# Designing a nanobody against a DUF2508 protein

A phenylalanine on a helix near the N-terminus offers a binder a broad aromatic surface. It belongs to our target, a DUF2508 domain-containing protein from Clostridiaceae.

Target sequence: MNKNRILNILFENVKYTNEQREILDELERAKLEWKIASEYFEQVNEPELIDYAIYKEETAKAKFMHYLSKAKEKDIEIDYKYCLNRFSS

Starting nanobody (VHH): QVKLEESGGGLVQAGRSLRLSCAASEHLDSIYSMGWFRQAPGKERESVAVILISISALSYADSVKGRFTISRDNAKKTLYLQMNSLKPEDTAVYYCAAVRPSDLDYASWGQGTQVTVSS

Predicted structure:
Amino acid sequence: MNKNRILNILFENVKYTNEQREILDELERAKLEWKIASEYFEQVNEPELIDYAIYKEETAKAKFMHYLSKAKEKDIEIDYKYCLNRFSS
Amino acid sequence: QVKLEESGGGLVQAGRSLRLSCAASEHLDSIYSMGWFRQAPGKERESVAVILISISALSYADSVKGRFTISRDNAKKTLYLQMNSLKPEDTAVYYCAAVRPSDLDYASWGQGTQVTVSS
Repeated sequence: MNKNRILNILFENVKYTNEQREILDELERAKLEWKIASEYFEQVNEPELIDYAIYKEETAKAKFMHYLSKAKEKDIEIDYKYCLNRFSS
Repeated sequence: QVKLEESGGGLVQAGRSLRLSCAASEHLDSIYSMGWFRQAPGKERESVAVILISISALSYADSVKGRFTISRDNAKKTLYLQMNSLKPEDTAVYYCAAVRPSDLDYASWGQGTQVTVSS
């Protein structure tokens, strides 16, 4: 599915390269995975699953940090205040 | 639909600065992408600056890179465009747009705010 077709047409002057778009897609996915793993950790109430929940969250965070580093390497500008902020509602 | 209201336009001398605001009707984290666009008389609307909200990835048109800065304030549900070192070529109606994750084929638009840069 071409989910971003209209955005590409409207945003012609500010297009990302294909490589940058792939990194952005992975970064968005990784942030969502990290959020989900964090929520799972907060809801887990079985002692045997606590270590599992911790490892899942750390794995998701590591993946997110990996793609954030790739974004910086490829000159994708990011406002880190909001990208990294876990304390704002 | 996201309701958007731009403000901050006006008449300024070349080399001066303006800050545009775009107030949204909902929390910015519920929006997929926002951006600033502009349309000069007799020209097609063009993108100026875009933000992917969830990760705050920023992108700028080459003609404004280094002079304009997009930013956000979640508490005020507001997107900003800081426009420095303005040139007569920046004269246009500036629009804010937003795209929801639920409908990536549709953009909500503000009413626009006029920016006029005199030499």

Every structure and every effect on binding described here is computed, not measured. Numbering runs sequentially along each chain and follows no antibody scheme.

At the start, the binder's Phe37, Ser47 and Val50 meet that phenylalanine, target Phe11, while its CDR2 loop forms backbone hydrogen bonds with target Glu77 and Asp79. Each candidate mutates the best design so far and is compared with it.

## Candidate 1

What does Ser56→Trp in CDR2 do?

Prediction: Computed binding goes down sharply. Tryptophan keeps serine's backbone bond to target Asp79 and adds contact with Lys31, Tyr82 and Cys83. However, binder Asn74 loses its hold on target Tyr82, suggesting that the large ring disturbs its neighbours.

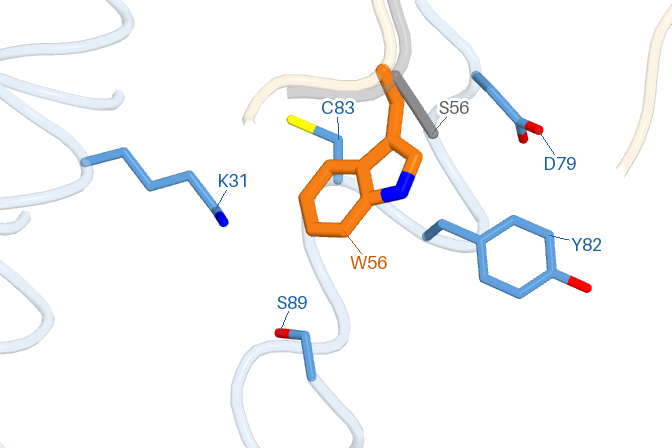
Ser56→Trp, with the old side chain gray, the new one orange, and target Lys31, Asp79, Tyr82 and Cys83 blue. Dashes in these pictures mark polar contacts in a single prediction; some don't hold up in repeat predictions, and the text doesn't count them.

## Candidate 2

How does Ser54→Tyr + Ala57→Arg in CDR2 fare?

Prediction: It underperforms badly in silico. Ser54 had a backbone bond to target Lys31, and Ala57 lightly brushed Tyr16, Leu24 and Ile76. The candidate cannot be placed reliably; either larger side chain might crowd the interface.

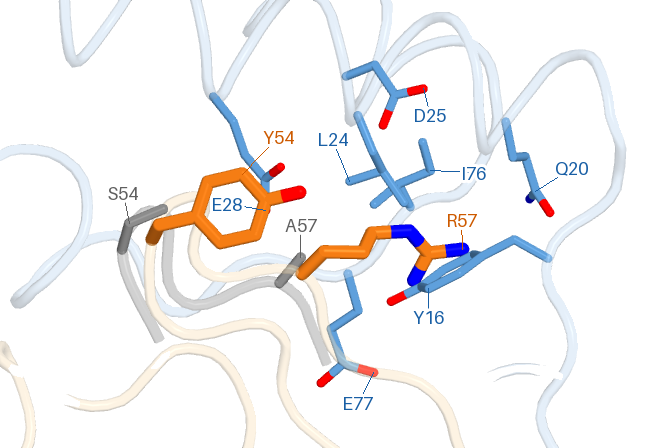
Ser54→Tyr + Ala57→Arg laid onto the earlier pose, near target Tyr16, Leu24 and Glu28.

## Candidate 3

What follows from Ser56→Gly + Leu58→Ile in CDR2?

Prediction: The pair is predicted to impair binding. Glycine gives up serine's packing against target Asp79, isoleucine loses leucine's backbone bond to target Tyr16, and the binder shifts. Either mutation could be responsible.

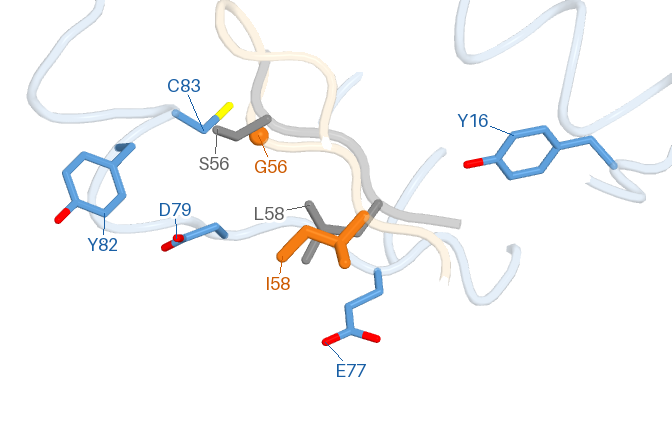
Ser56→Gly + Leu58→Ile beside target Tyr16, Glu77 and Asp79.

## Candidate 4

What about Leu52→Ile in CDR2?

Prediction: Computed binding is essentially unchanged. The side chain trades target Leu24 for Phe11, apparently an even exchange of hydrophobic contacts. Leucine stays.

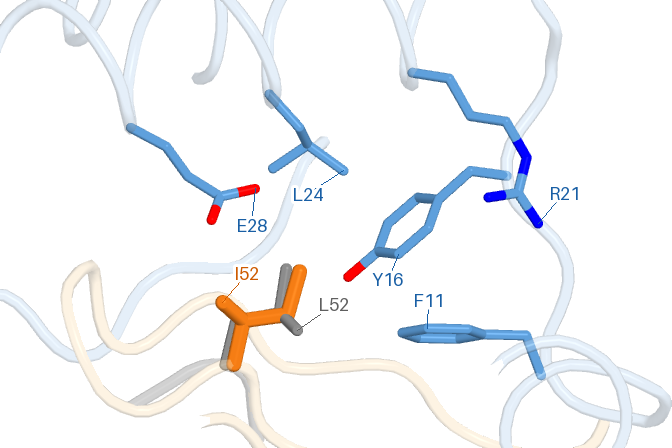
Leu52→Ile with target Phe11 and Leu24.

## Candidate 5

How does Ser59→Arg in CDR2 affect the complex?

Prediction: It is predicted to destabilize the complex. Arginine retains serine's contacts with target Val14 and Tyr16 and adds a bond to the Lys15 backbone. These contacts do not explain the decline, though a positive charge beside lysine may be costly.

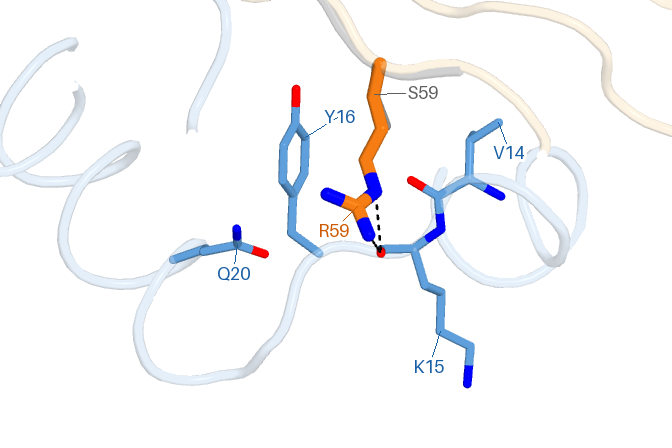
Ser59→Arg beside target Val14, Lys15 and Tyr16.

## Candidate 6

What does Ser54→His + Ile55→His in CDR2 do?

Prediction: Computed binding goes down steeply. No dependable pose emerges. Ile55 had rested against target Leu27, Glu28 and Lys31, where a polar ring may fit poorly, but His54 could equally be the cause.

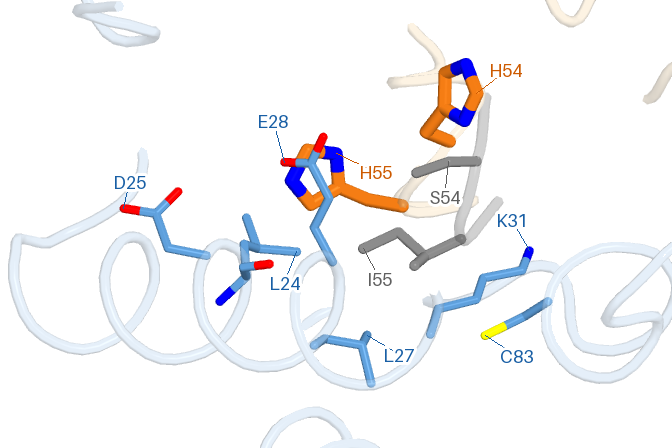
Ser54→His + Ile55→His near target Leu27, Glu28 and Lys31.

## Candidate 7

How does Leu52→Arg in CDR2 fare?

Prediction: It outperforms in silico and becomes the best design so far. Leucine touched target Leu24, whereas arginine reaches Asp25 and Glu28 to form salt bridges. The binder shifts, bringing its Ser54 to target Glu28 and its Ile55 to target Leu24. A long, positive side chain seems to suit this acidic helix face.

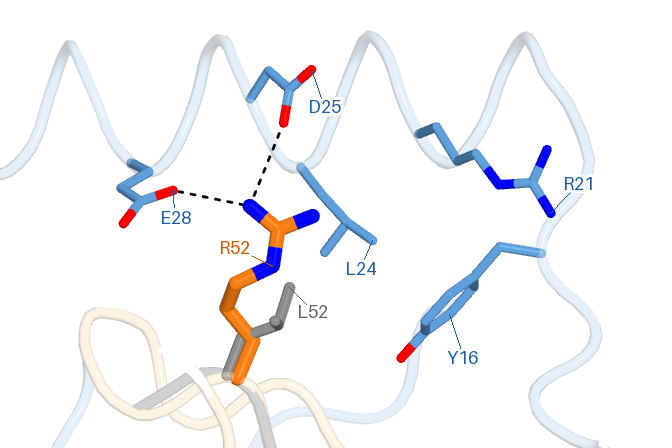
Leu52→Arg with target Leu24, Asp25 and Glu28.

## Candidate 8

With Arg52 in place, what does Ser56→Thr do?

Prediction: It is predicted to impair binding severely. Threonine keeps the contacts with target Asp79 and also touches Tyr82, against which binder Asn74 no longer packs. Even an extra methyl group appears too much here.

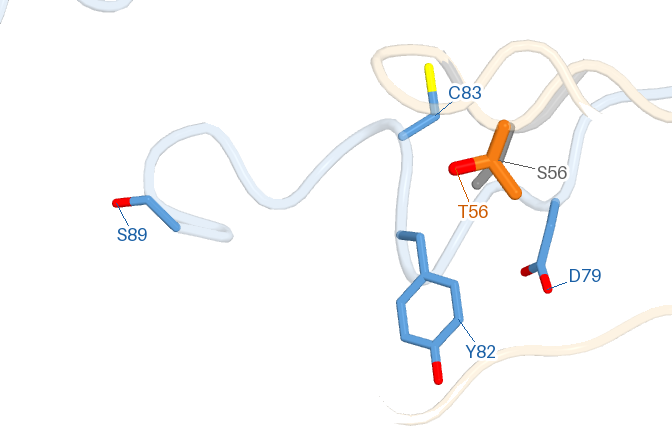
Ser56→Thr beside target Asp79 and Tyr82.

## Candidate 9

What follows from Asp29→Asn in CDR1 + Arg52→Ser in CDR2?

Prediction: Computed binding goes down. Asn29 turns packing against target Ser89 into backbone hydrogen bonds, but Ser52 cannot make the salt bridges to target Asp25 and Glu28, and the pose moves. Losing arginine is the likelier cause, given candidate 7.

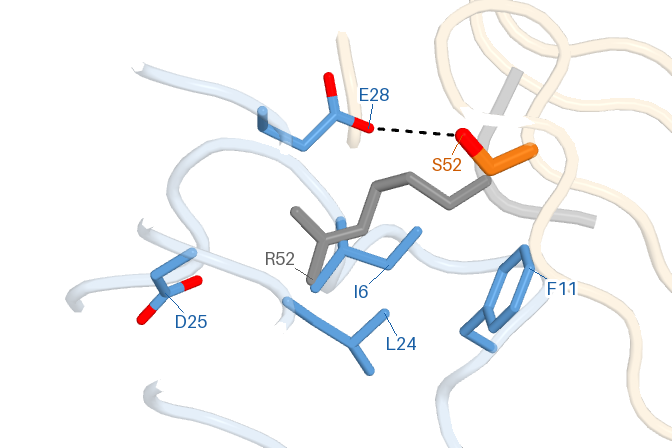
Arg52→Ser near target Asp25 and Glu28.

## Candidate 10

What about Tyr32→Phe in CDR1 + Ser56→Thr in CDR2?

Prediction: The pair underperforms by a wide margin in silico. Phe32 lies against target Glu28, which tyrosine only grazed, while Thr56 again meets target Tyr82. Threonine alone caused a large predicted drop, so phenylalanine's effect is unclear.

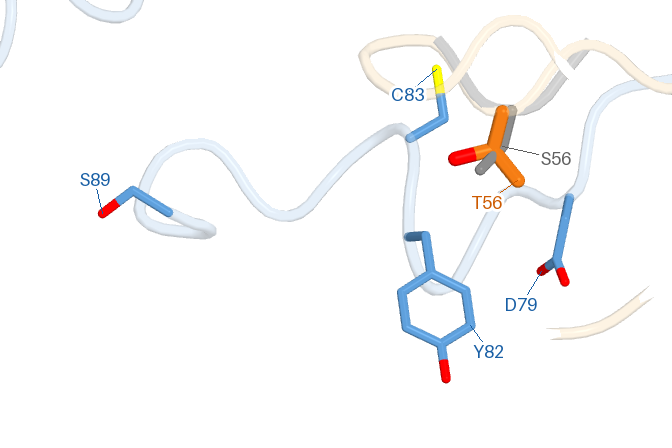
Ser56→Thr with target Asp79, Tyr82 and Cys83.

## Candidate 11

How does Ser33→Tyr in CDR1 + Ser54→Asp in CDR2 fare?

Prediction: The pair is predicted to destabilize the complex. Tyr33 reaches target Leu7 and Phe11, where serine made little contact. Asp54 replaces a hydrogen bond to target Glu28 with a nearby like charge, and that repulsion may outweigh the added packing.

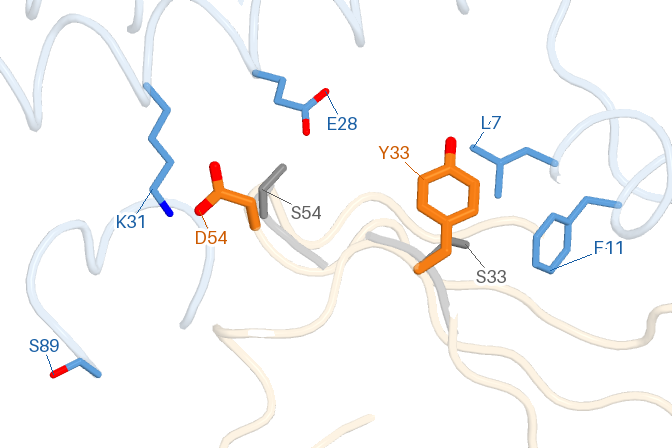
Ser33→Tyr + Ser54→Asp with target Leu7, Phe11 and Glu28.

## Candidate 12

What does Asp105→Tyr in CDR3 do?

Prediction: Computed binding stays about level. Aspartate had no consistent partner, and tyrosine leans against target Lys3. Contact with this terminal loop seems to add little, and aspartate stays.

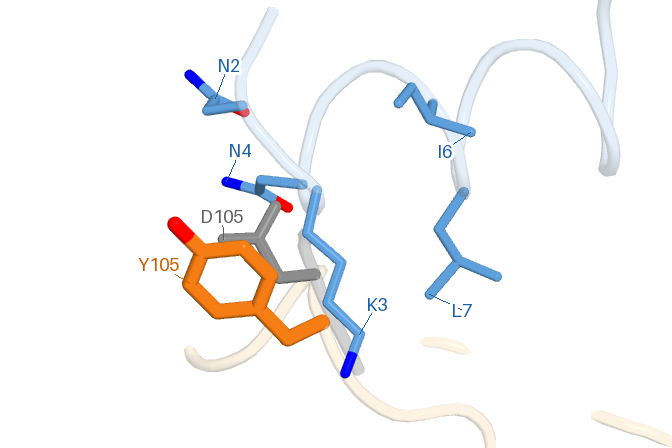
Asp105→Tyr near target Lys3 and Asn4.

## Candidate 13

What follows from Tyr32→Arg in CDR1 + Val99→Ile in CDR3?

Prediction: The pair is predicted to improve binding and is carried forward. Where tyrosine only grazed target Glu28, Arg32 forms salt bridges with Glu12 and Glu28 and touches Leu7. Ile99 extends valine's contact with target Phe11 to Ile6 and Leu7. Charge pairing and fuller hydrophobic packing may both help, but their shares cannot be separated.

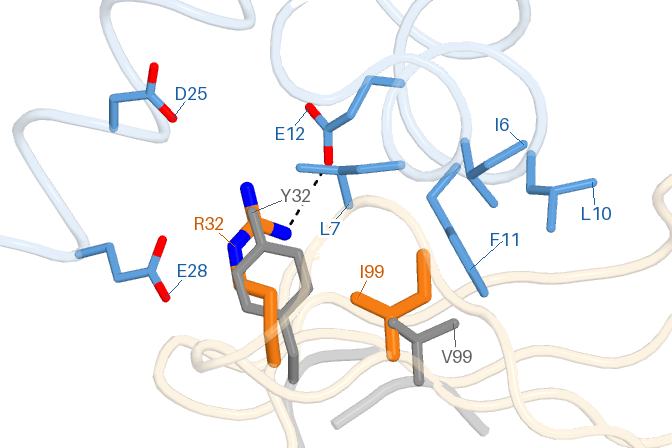
Tyr32→Arg + Val99→Ile with target Ile6, Leu7, Phe11, Glu12 and Glu28.

## Candidate 14

How does Ala57→His in CDR2 affect the complex?

Prediction: It is predicted to destabilize the complex greatly. Histidine hydrogen-bonds to target Tyr16 and presses against Leu24 and Ile76, all of which alanine only brushed. Meanwhile, binder Val50 and Ser59 lose target Lys15, and binder Ile55 loses target Lys31. The ring probably wedges the surfaces apart.

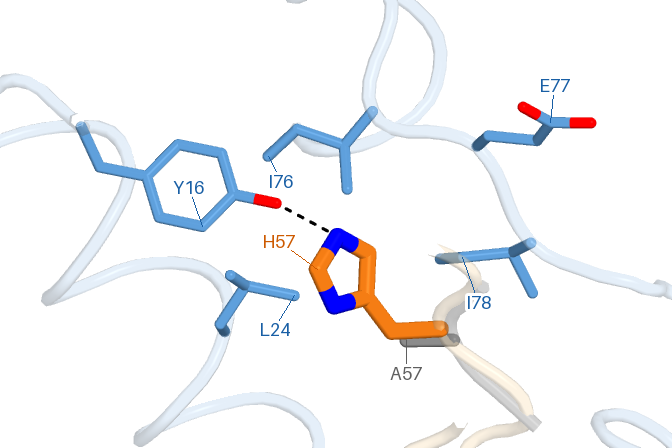
Ala57→His among target Tyr16, Leu24 and Ile76.

## Candidate 15

What about Ile55→Val + Ser56→Asn in CDR2?

Prediction: Computed binding goes far down. The shorter valine keeps target Leu27 and Glu28 but loses Leu24 and Lys31. Asn56 adds a bond to the target's Asp79 backbone and, like tryptophan and threonine, meets Tyr82. Both mutations may contribute.

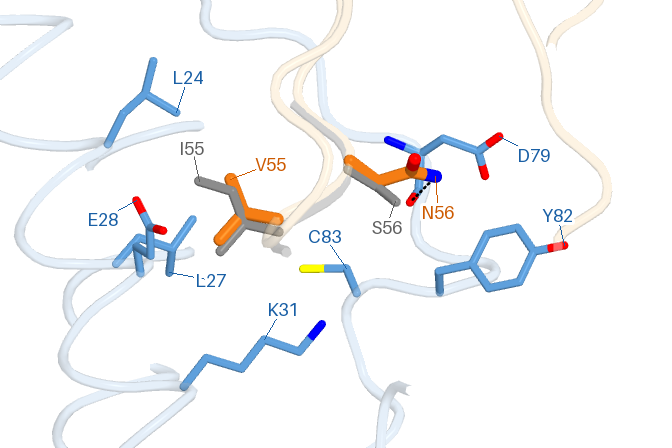
Ile55→Val + Ser56→Asn with target Leu24, Lys31, Asp79 and Tyr82.

## Candidate 16

How does Asp29→Ser in CDR1 + Ile55→Val in CDR2 fare?

Prediction: It underperforms in silico. Ser29, like aspartate, hardly reaches target Ser89. Valine again loses target Leu24 and Lys31, and binder Ile99 loses target Ile6 and Leu7. Reduced packing is a plausible cause.

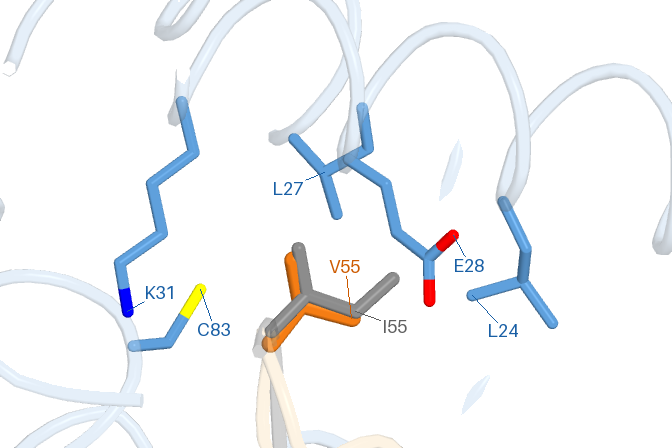
Ile55→Val near target Leu24, Leu27, Glu28 and Lys31.

## Candidate 17

What does Asp29→Ser in CDR1 + Tyr106→Lys in CDR3 do?

Prediction: Computed binding goes up, and both mutations are kept. Before and after, position 29 only skims the target's C-terminus and position 106 only skims its Ile6. Elsewhere, binder Ile53, Arg72 and Asn74 gain contact with target Ser89, while binder Arg32 loses target Glu28. The benefit may be indirect and cannot be assigned to either mutation.

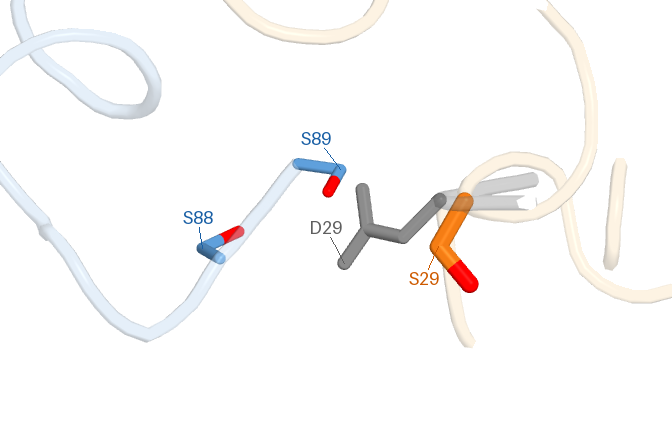
Asp29→Ser near target Ser88 and Ser89.

## What this target wants

Candidate 17 is the overall best, carrying Asp29→Ser + Tyr32→Arg + Leu52→Arg + Val99→Ile + Tyr106→Lys. It far outperforms the starting design in silico, and its interface is predicted with confidence.

Final sequence: QVKLEESGGGLVQAGRSLRLSCAASEHLSSIRSMGWFRQAPGKERESVAVIRISISALSYADSVKGRFTISRDNAKKTLYLQMNSLKPEDTAVYYCAAIRPSDLDKASWGQGTQVTVSS

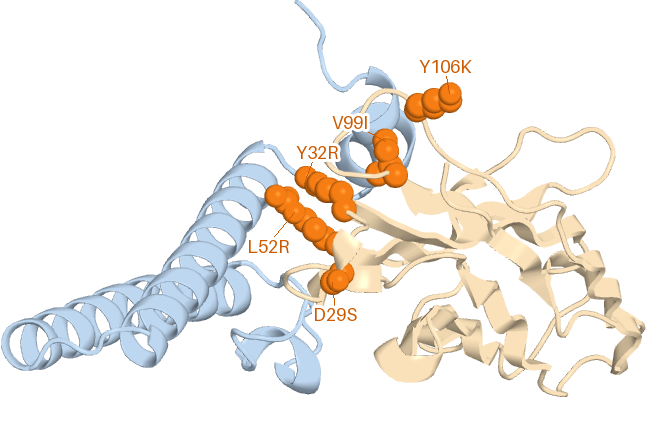
The final complex, with the target pale blue, the binder pale orange and the mutated side chains as orange spheres.

The predictions favor positive charge facing the target's Glu12, Asp25 and Glu28. Binder Arg52 has the clearest support, having been tested alone, and Arg32 joins it at target Glu12. They also favor hydrophobic cover: binder Phe37, Val50, Ile99 and Trp109 over the target's Ile6, Leu7, Leu10 and Phe11, and binder Ile55 against target Leu24, Leu27 and Lys31.

In CDR2, the predictions favor keeping Ser54, Ser56 and Ala57 small, and preserving the backbone bonds from Ser56 and Leu58 to target Asp79 and Glu77. They argue against bulk at 56 or 57 and arginine at 59. On weaker evidence from paired mutations, they also disfavor glycine at 56, a large or acidic side chain at 54, and a shorter one at 55. Added contacts often accompany weaker computed binding here, so check what each new side chain displaces.